Researcher: The surface this nanobody covers is a largely helical face of acyl-CoA-binding protein from Glomeraceae, together with parts of the adjoining loops.

The target sequence is MTDINRSAEFDAAAKEFEEVVKNHNPSDEDKLEGYALFKQGSFGDNTKPEPGFFARTDKAKWNAYNTKKGITPEDAQKQYVDFVAKMKEKYGS

The starting nanobody is QLQLVESGGGLVQAGGSMRLSCAASRNIFLDTMGWHRQAPGKQRELVAKIFLTETDYADSVKGRFTISRDNTKNTVYLQMNSLKVEDTAVYYCAAEAFFSRGYYWGQGTQVTVSS

In silico complex, binder last:
Amino acid sequence: MTDINRSAEFDAAAKEFEEVVKNHNPSDEDKLEGYALFKQGSFGDNTKPEPGFFARTDKAKWNAYNTKKGITPEDAQKQYVDFVAKMKEKYGS
Amino acid sequence: QLQLVESGGGLVQAGGSMRLSCAASRNIFLDTMGWHRQAPGKQRELVAKIFLTETDYADSVKGRFTISRDNTKNTVYLQMNSLKVEDTAVYYCAAEAFFSRGYYWGQGTQVTVSS
């Protein structure tokens, strides 16, 4: 198991986003953005080869993750925290 | 933590249909959900998986099996049509967690297809 250092704010934001998803069922676009930032912040750049044409679930995840390539894990974690705050305003309270 | 419980398995004649259910202990909107199977003496193999609106199937089941889910019930289904004896296996529900590298398995449900 190899982990990039994850800030407490990032981990807290993940729990908050889980609540947003549970309570509001955000759009697929918002879910994919959350996925991409979370992967970039947790693991850094996507290093997996592009999946084949018929691997649709893997392709969707790969495409989203790949849009964040080049953002440092630290910056992606900060962007994720901001993203989750925006999701809470967009869908909640 | 995620708990998965399969149901719906049993005995069915070749050519018949059966629907498996997998109840999840929490919301699964973000997870990649799937069905795997293990026939006697063989390795466990992926049958179908679903992520958001995308689905994938093993070649051996395409056109016969359909994965779906009901997020309001935290449940994943596998509709199996035109069953063959070679579909006989223990079927496992699986989830790839969104927020971790975790992969979770159910206990399995037996499907037996008789000729």
């Amino acid at each position: 198991m190899t982990d990039i250092n994850r800030s407490a704010e990032f981990d807290a934001a993940a729990k908050e986003f889980e609540e947003v998803v549970k309570n509001h069922n955000p759009s697929d676009e918002d879910k994919l953005e959350g996925y991409a930032l979370f992967k970039q912040g947790s693991f850094g750049d996507n290093t997996k080869p592009e999946p084949g044409f018929f691997a649709r679930t893997d392709k969707a995840k790969w495409n989203a993750y790949n849009t964040k390539k080049g953002i440092t894990p630290e910056d992606a974690q900060k962007q994720y925290v901001d993203f989750v705050a925006k999701m809470k305003e967009k869908y909640g309270s | 933590q995620l708990q998965l419980v399969e149901s719906g398995g049993g005995l069915v004649q070749a050519g018949g249909s059966m629907r498996l259910s997998c109840a999840a202990s929490r919301n699964i909107f973000l997870d990649t959900m799937g069905w795997h199977r293990q026939a006697p003496g063989k390795q466990r193999e992926l049958v179908a998986k679903i992520f958001l609106t995308e689905t994938d199937y093993a070649d051996s089941v395409k056109g016969r099996f359909t994965i779906s889910r009901d997020n309001t019930k935290n449940t994943v289904y596998l509709q199996m049509n035109s069953l063959k004896v070679e579909d006989t296996a223990v079927y496992y529900c699986a989830a790839e967690a969104f927020f971790s590298r975790g992969y979770y398995w159910g206990q399995g449900t037996q499907v037996t297809v008789s000729s």

How do the two meet?

Modeller: With each chain numbered sequentially, not by an antibody scheme, the binder's CDR1 loop lies against target Phe17, Val21 and Lys31 and reaches Lys61. CDR2 covers target Asp28, Leu32 and much of the stretch from Ala55 to Lys61. CDR3 meets target Tyr35, Phe38 and Phe43, among others. All these structures, and every outcome, are computational estimates rather than measurements. Each variant is compared with the template, the best design so far.

Researcher: What does F98K do in CDR3?

Modeller: It is predicted to impair binding severely. Binder Phe98 rests against target Tyr35 and Phe38, whereas the lysine variant yields no reliable model of the complex, so its contacts are unknown. A flexible, charged chain is probably a poor substitute for a ring on this aromatic patch. The template keeps Phe98.

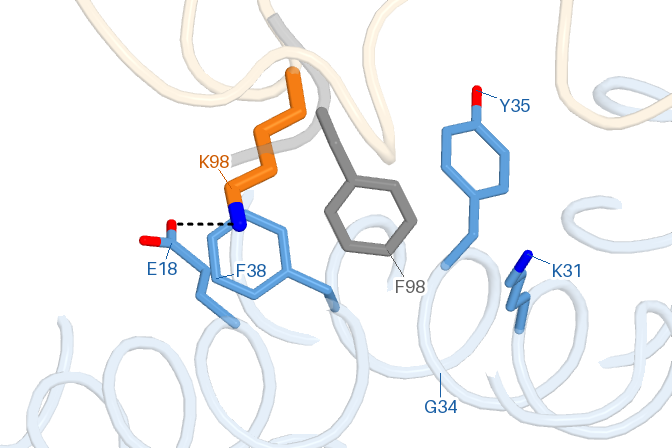
F98K, with the old side chain in gray, the new one in orange, and target residues including Tyr35 and Phe38 in blue. Dashes in these pictures mark polar contacts in a single prediction; the description keeps to bonds found in a majority of the models.

Researcher: And F98Y at the same position?

Modeller: That is predicted to be harmless, but brings no gain and is not kept. Tyr98 stays against target Tyr35, loses the Phe38 contact and hydrogen bonds to the backbone of target Lys31 and Tyr35. The new polar contacts may roughly repay the lost packing.

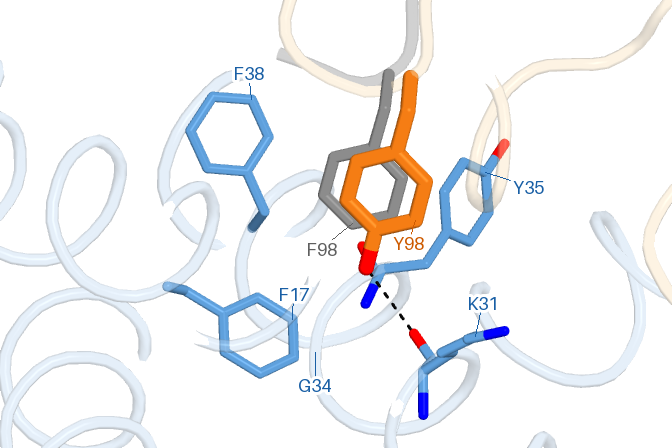
F98Y beside target Phe17, Lys31, Gly34, Tyr35 and Phe38.

Researcher: How does T55I fare in CDR2?

Modeller: The calculation favors it, and it becomes the template. Threonine and isoleucine both merely graze target Arg56 and Thr57, and neighbouring binder Asp56 loses its packing against Thr57. The contacts do not explain this gain.

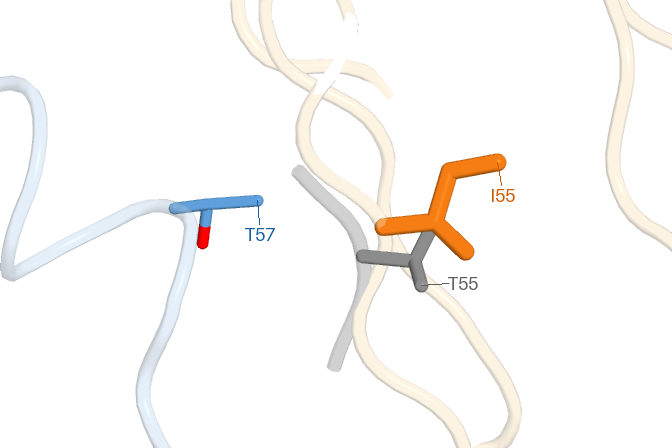
T55I shown with target Thr57.

Researcher: What about R101N in CDR3?

Modeller: Predicted binding is about the same, so Arg101 stays. In this template the arginine touches target Met1 and Phe43 and forms a salt bridge with Asp3. The shorter, neutral asparagine only brushes target Lys39 and Phe43. That suggests the salt bridge is worth little, as is common for charge pairs near a chain end.

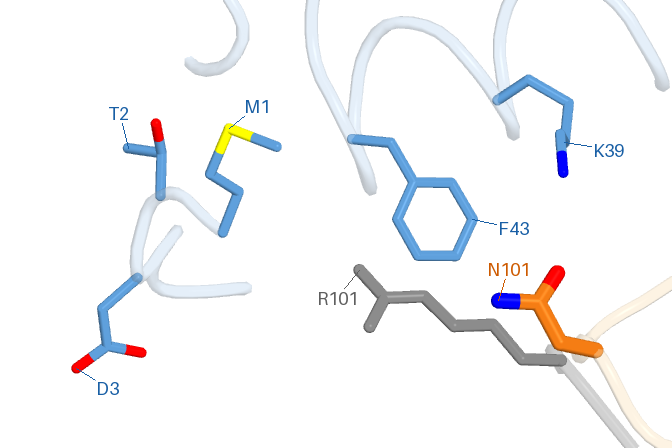
R101N with target Met1, Asp3, Lys39 and Phe43.

Researcher: What happens with T32E in CDR1?

Modeller: It comes out neutral in the calculation and is not carried forward. Binder Thr32 hydrogen bonds to target Lys61. Glutamate makes a salt bridge to that lysine and a hydrogen bond to target Thr57, but also approaches the negative target Asp58. Attraction and repulsion plausibly cancel.

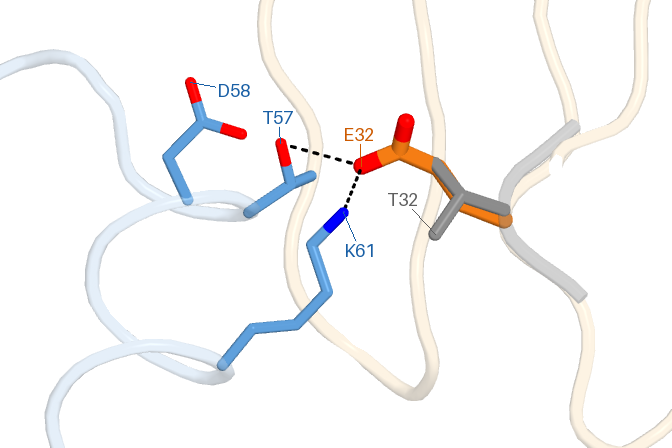
T32E with target Thr57, Asp58 and Lys61.

Researcher: And T53D in CDR2?

Modeller: Little change in binding is predicted, and Thr53 remains. Its hydrogen bond to target Asp28 gives way to a close approach between like charges. Meanwhile binder Glu54 gains a salt bridge with target Arg56, which may offset the local cost.

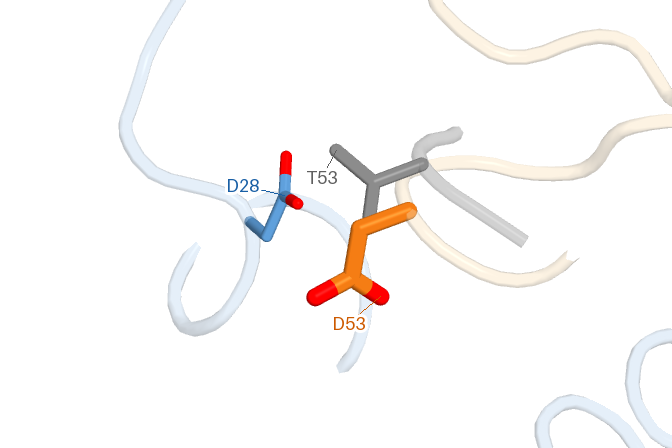
T53D beside target Asp28.

Researcher: What does F51W do in that loop?

Modeller: The calculation has no real preference, so the template keeps Phe51. Its ring lies against target Leu32, Thr57, Ala60 and Lys61. Tryptophan retains these and reaches target Tyr35, while binder Leu52 loses contact with target Asp28. There seems to be room for a larger ring, but no net reward for it.

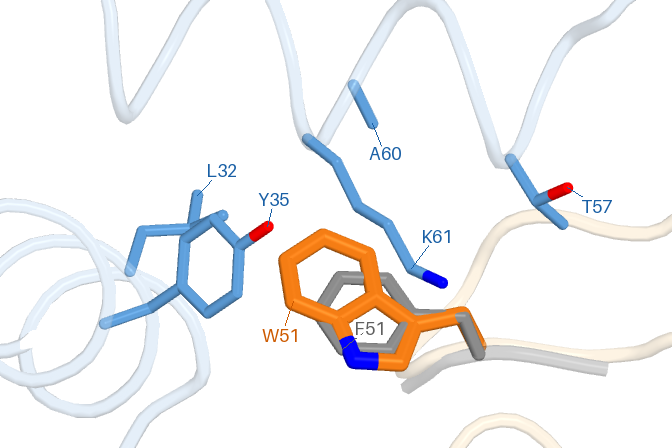
F51W among target Leu32, Tyr35, Thr57, Ala60 and Lys61.

Researcher: How about F29Q in CDR1?

Modeller: This mutation is predicted to improve binding, and it joins T55I in the template. Binder Phe29 leans on target Val21 and Lys22. Glutamine lies against target Val21 and Asn25, and hydrogen bonds to the Val21 backbone and to Lys31. An amide can both donate and accept hydrogen bonds, so it probably suits this partly polar spot, where helix gives way to loop, better than a phenyl ring does.

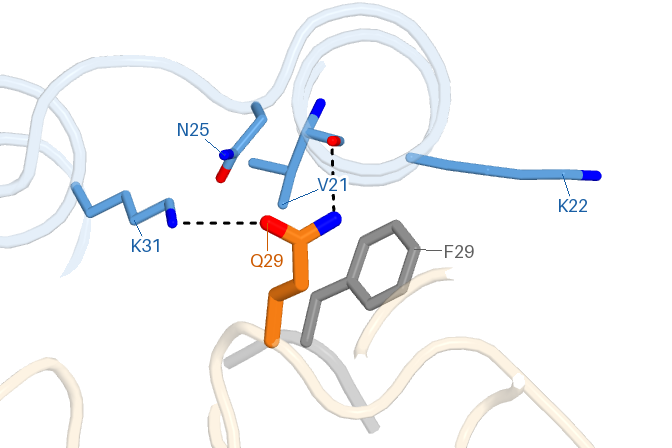
F29Q with target Val21, Lys22, Asn25 and Lys31.

Researcher: What comes of N27D, also in CDR1?

Modeller: It is predicted to be harmless, with no advantage, and is left out. Asparagine and aspartate both rest against target Lys22, and the added charge makes no salt bridge there. Elsewhere, binder Phe98 picks up contact with target Phe38, without evident benefit.

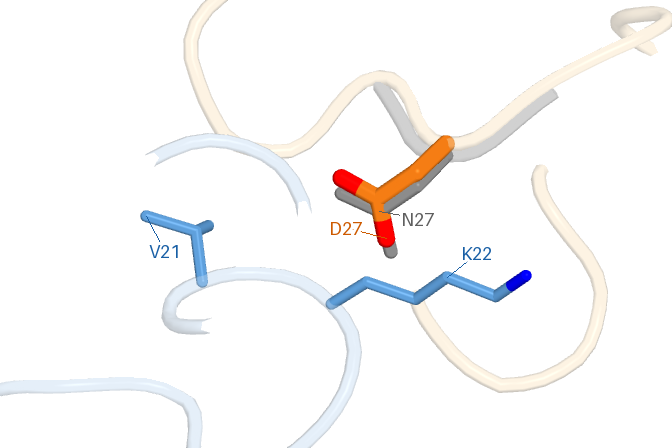
N27D beside target Val21 and Lys22.

Researcher: What about T32V?

Modeller: The calculation strongly disfavors it, and Thr32 stays. Valine still touches target Lys61 but cannot hydrogen bond to it, and binder Gln29 loses its packing against target Asn25. Valine is nearly threonine's shape, with a methyl in place of the hydroxyl, so the lysine appears to need a polar partner. That also fits the tolerance for glutamate.

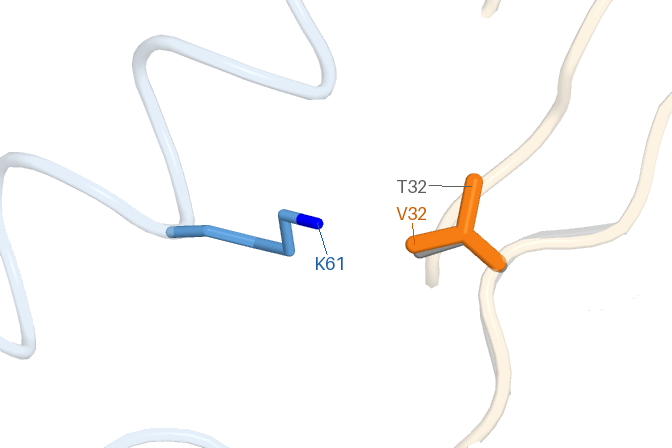
T32V shown with target Lys61.

Researcher: How does E54I fare in CDR2?

Modeller: It is predicted to be helpful, making the template F29Q+E54I+T55I. Both side chains lie against target Arg56 and Thr57, but isoleucine may cover their nonpolar portions better. Next door, binder Thr53 gains packing and a backbone hydrogen bond with target Asp28. Further off, binder Gln29 trades packing for a hydrogen bond at target Asn25 and loses its bond to Lys31, and binder Asn27 leaves target Lys22. The gain may therefore be more than local.

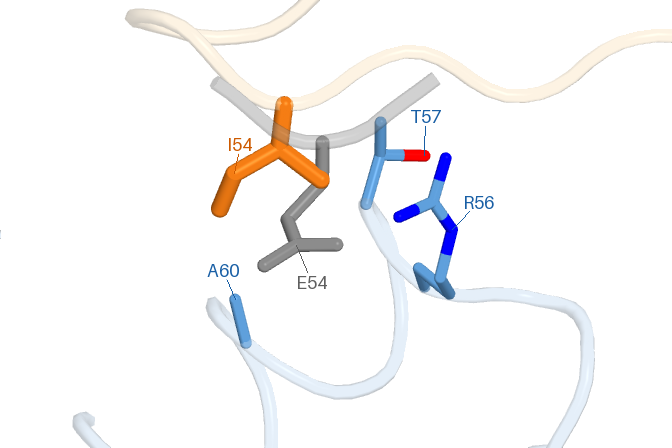
E54I with target Arg56, Thr57 and Ala60.

Researcher: And F98H in CDR3?

Modeller: Binding is predicted to hold steady, and Phe98 is retained. In this template it sits against target Tyr35, and histidine does likewise. Set beside the tyrosine and lysine variants, this suggests that a flat aromatic ring matters more than which ring it is.

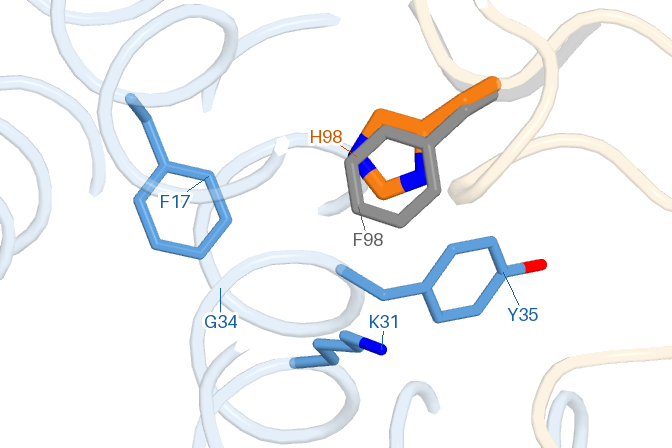
F98H beside target Phe17, Lys31, Gly34 and Tyr35.

Researcher: What does T32W do in CDR1?

Modeller: It is predicted to be very harmful and is not kept. The hydrogen bond to target Lys61 disappears, and tryptophan, for all its size, only skims target Thr57, Asp58 and Lys61. Like valine, it offers the lysine no side-chain oxygen, which is the likely shared problem.

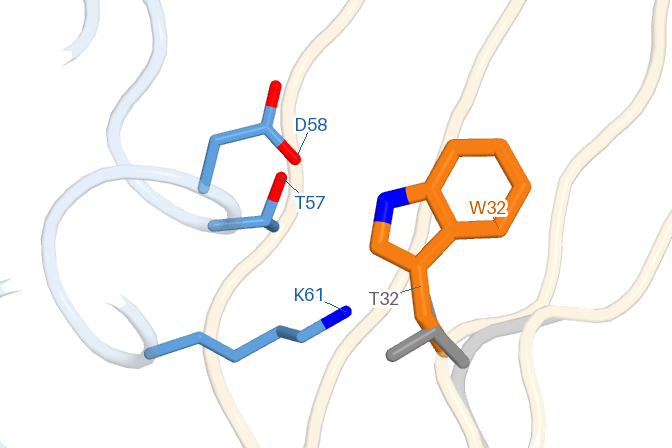
T32W with target Thr57, Asp58 and Lys61.

Researcher: How about L52K in CDR2?

Modeller: This variant is heavily disfavored by the calculation, so Leu52 stays. Leucine fits against target Asp28, Lys31 and Leu32. Lysine touches Ser27, Asp28 and Lys31 but abandons Leu32, and binder Gln29 loses its hydrogen bond to target Asn25. The likely cost is lost hydrophobic packing, with a positive charge placed near Lys31 and no salt bridge to Asp28 in return.

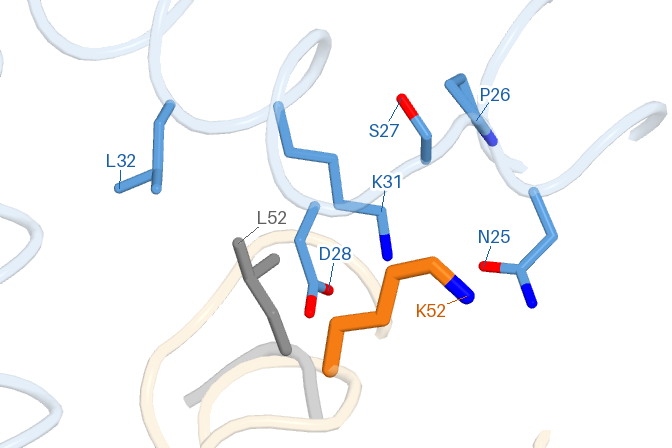
L52K among target Asn25, Ser27, Asp28, Lys31 and Leu32.

Researcher: What happens with I54A?

Modeller: It is predicted to impair binding, and the template keeps Ile54. Alanine still meets target Arg56 and Thr57, but binder Ile55 loses a backbone hydrogen bond to Arg56, and binder Thr53 its packing against target Asp28. Binder Gln29 switches its hydrogen bond from target Asn25 to Lys31, while binder Asn27 and Phe51 regain target Lys22 and Ala60, respectively. Since isoleucine outranks both glutamate and alanine, nonpolar bulk may help seat this part of CDR2.

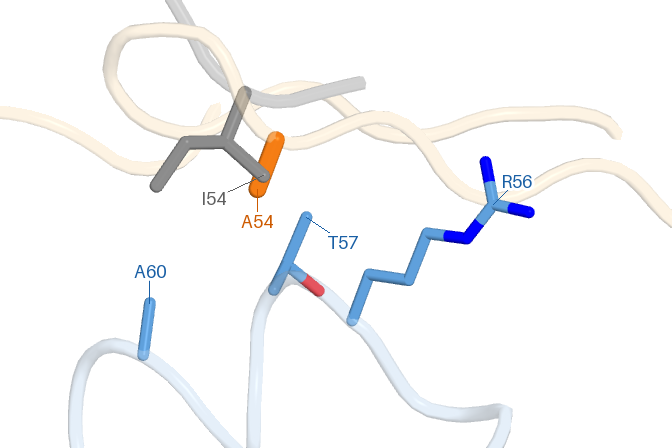
I54A with target Arg56, Thr57 and Ala60.

Researcher: And R101K in CDR3?

Modeller: The calculation rates it about level with the template, which stays unchanged. Lysine lies against target Phe43 just as arginine does. With asparagine also tolerated, this position seems to depend little on length or charge.

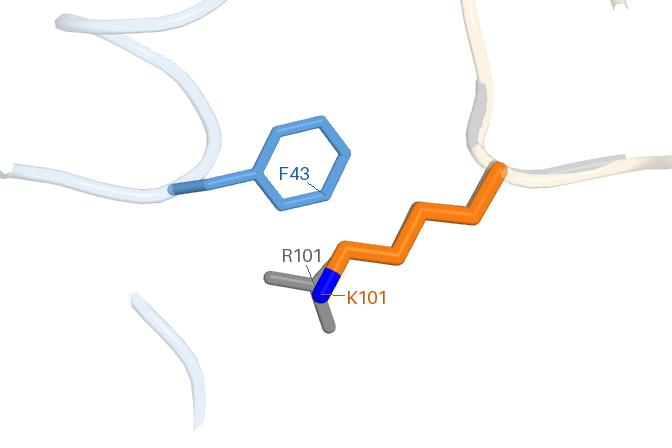
R101K beside target Phe43.

Researcher: What does D56Y do in CDR2?

Modeller: It is predicted to impair binding greatly, so Asp56 is retained. The aspartate nestles against target Ala55 and Arg56 and hydrogen bonds to the backbone of Arg56 and Thr57, as well as to the Thr57 side chain. Tyrosine loses all of this and touches target Phe54 instead. A short carboxylate is well suited to the free backbone NH groups at the start of a helix, a role that a bulky ring probably cannot fill.

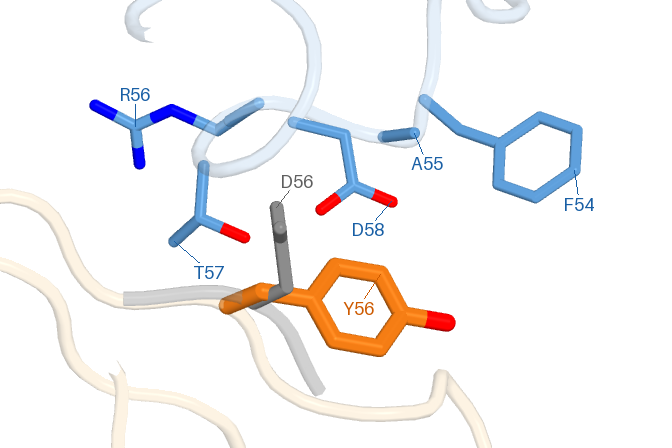
D56Y with target Phe54, Ala55, Arg56, Thr57 and Asp58.

Researcher: Which design ranks highest overall?

Modeller: It is F29Q+E54I+T55I, which is predicted to bind far better than the starting nanobody. Its interface is modelled with confidence, although whether it really binds is unknown.

Its sequence is QLQLVESGGGLVQAGGSMRLSCAASRNIQLDTMGWHRQAPGKQRELVAKIFLTIIDYADSVKGRFTISRDNTKNTVYLQMNSLKVEDTAVYYCAAEAFFSRGYYWGQGTQVTVSS

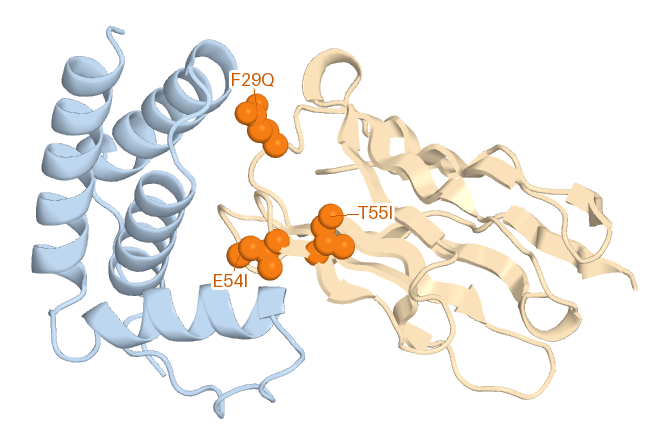
The whole final complex, with the target in pale blue, the binder in pale orange and the side chains changed by F29Q+E54I+T55I as orange spheres.

Researcher: So what does this target want from a binder?

Modeller: The predictions favor precise polar contacts alongside nonpolar packing. On the binder, that means Asp56 against the backbone of target Arg56 and Thr57, and an oxygen-bearing side chain at position 32 for target Lys61. It also means Leu52 against target Leu32, and an aromatic ring at position 98 against target Tyr35.

They further favor glutamine at binder position 29, near target Val21 and Asn25, and a sizeable nonpolar side chain at 54. Isoleucine is preferred to threonine at 55, for unclear reasons. Binder positions 27, 51, 53 and 101 tolerate the substitutions tried, without gain. The model also has binder Lys49 and Glu96 in salt bridges with target Asp58 and Lys61, respectively, and binder Leu30 and Phe99 against the helices, but no variant tests their worth.

What the predictions disfavor is lysine at binder position 52 or 98, valine or tryptophan at 32, tyrosine at 56 and, less sharply, trimming 54 to alanine.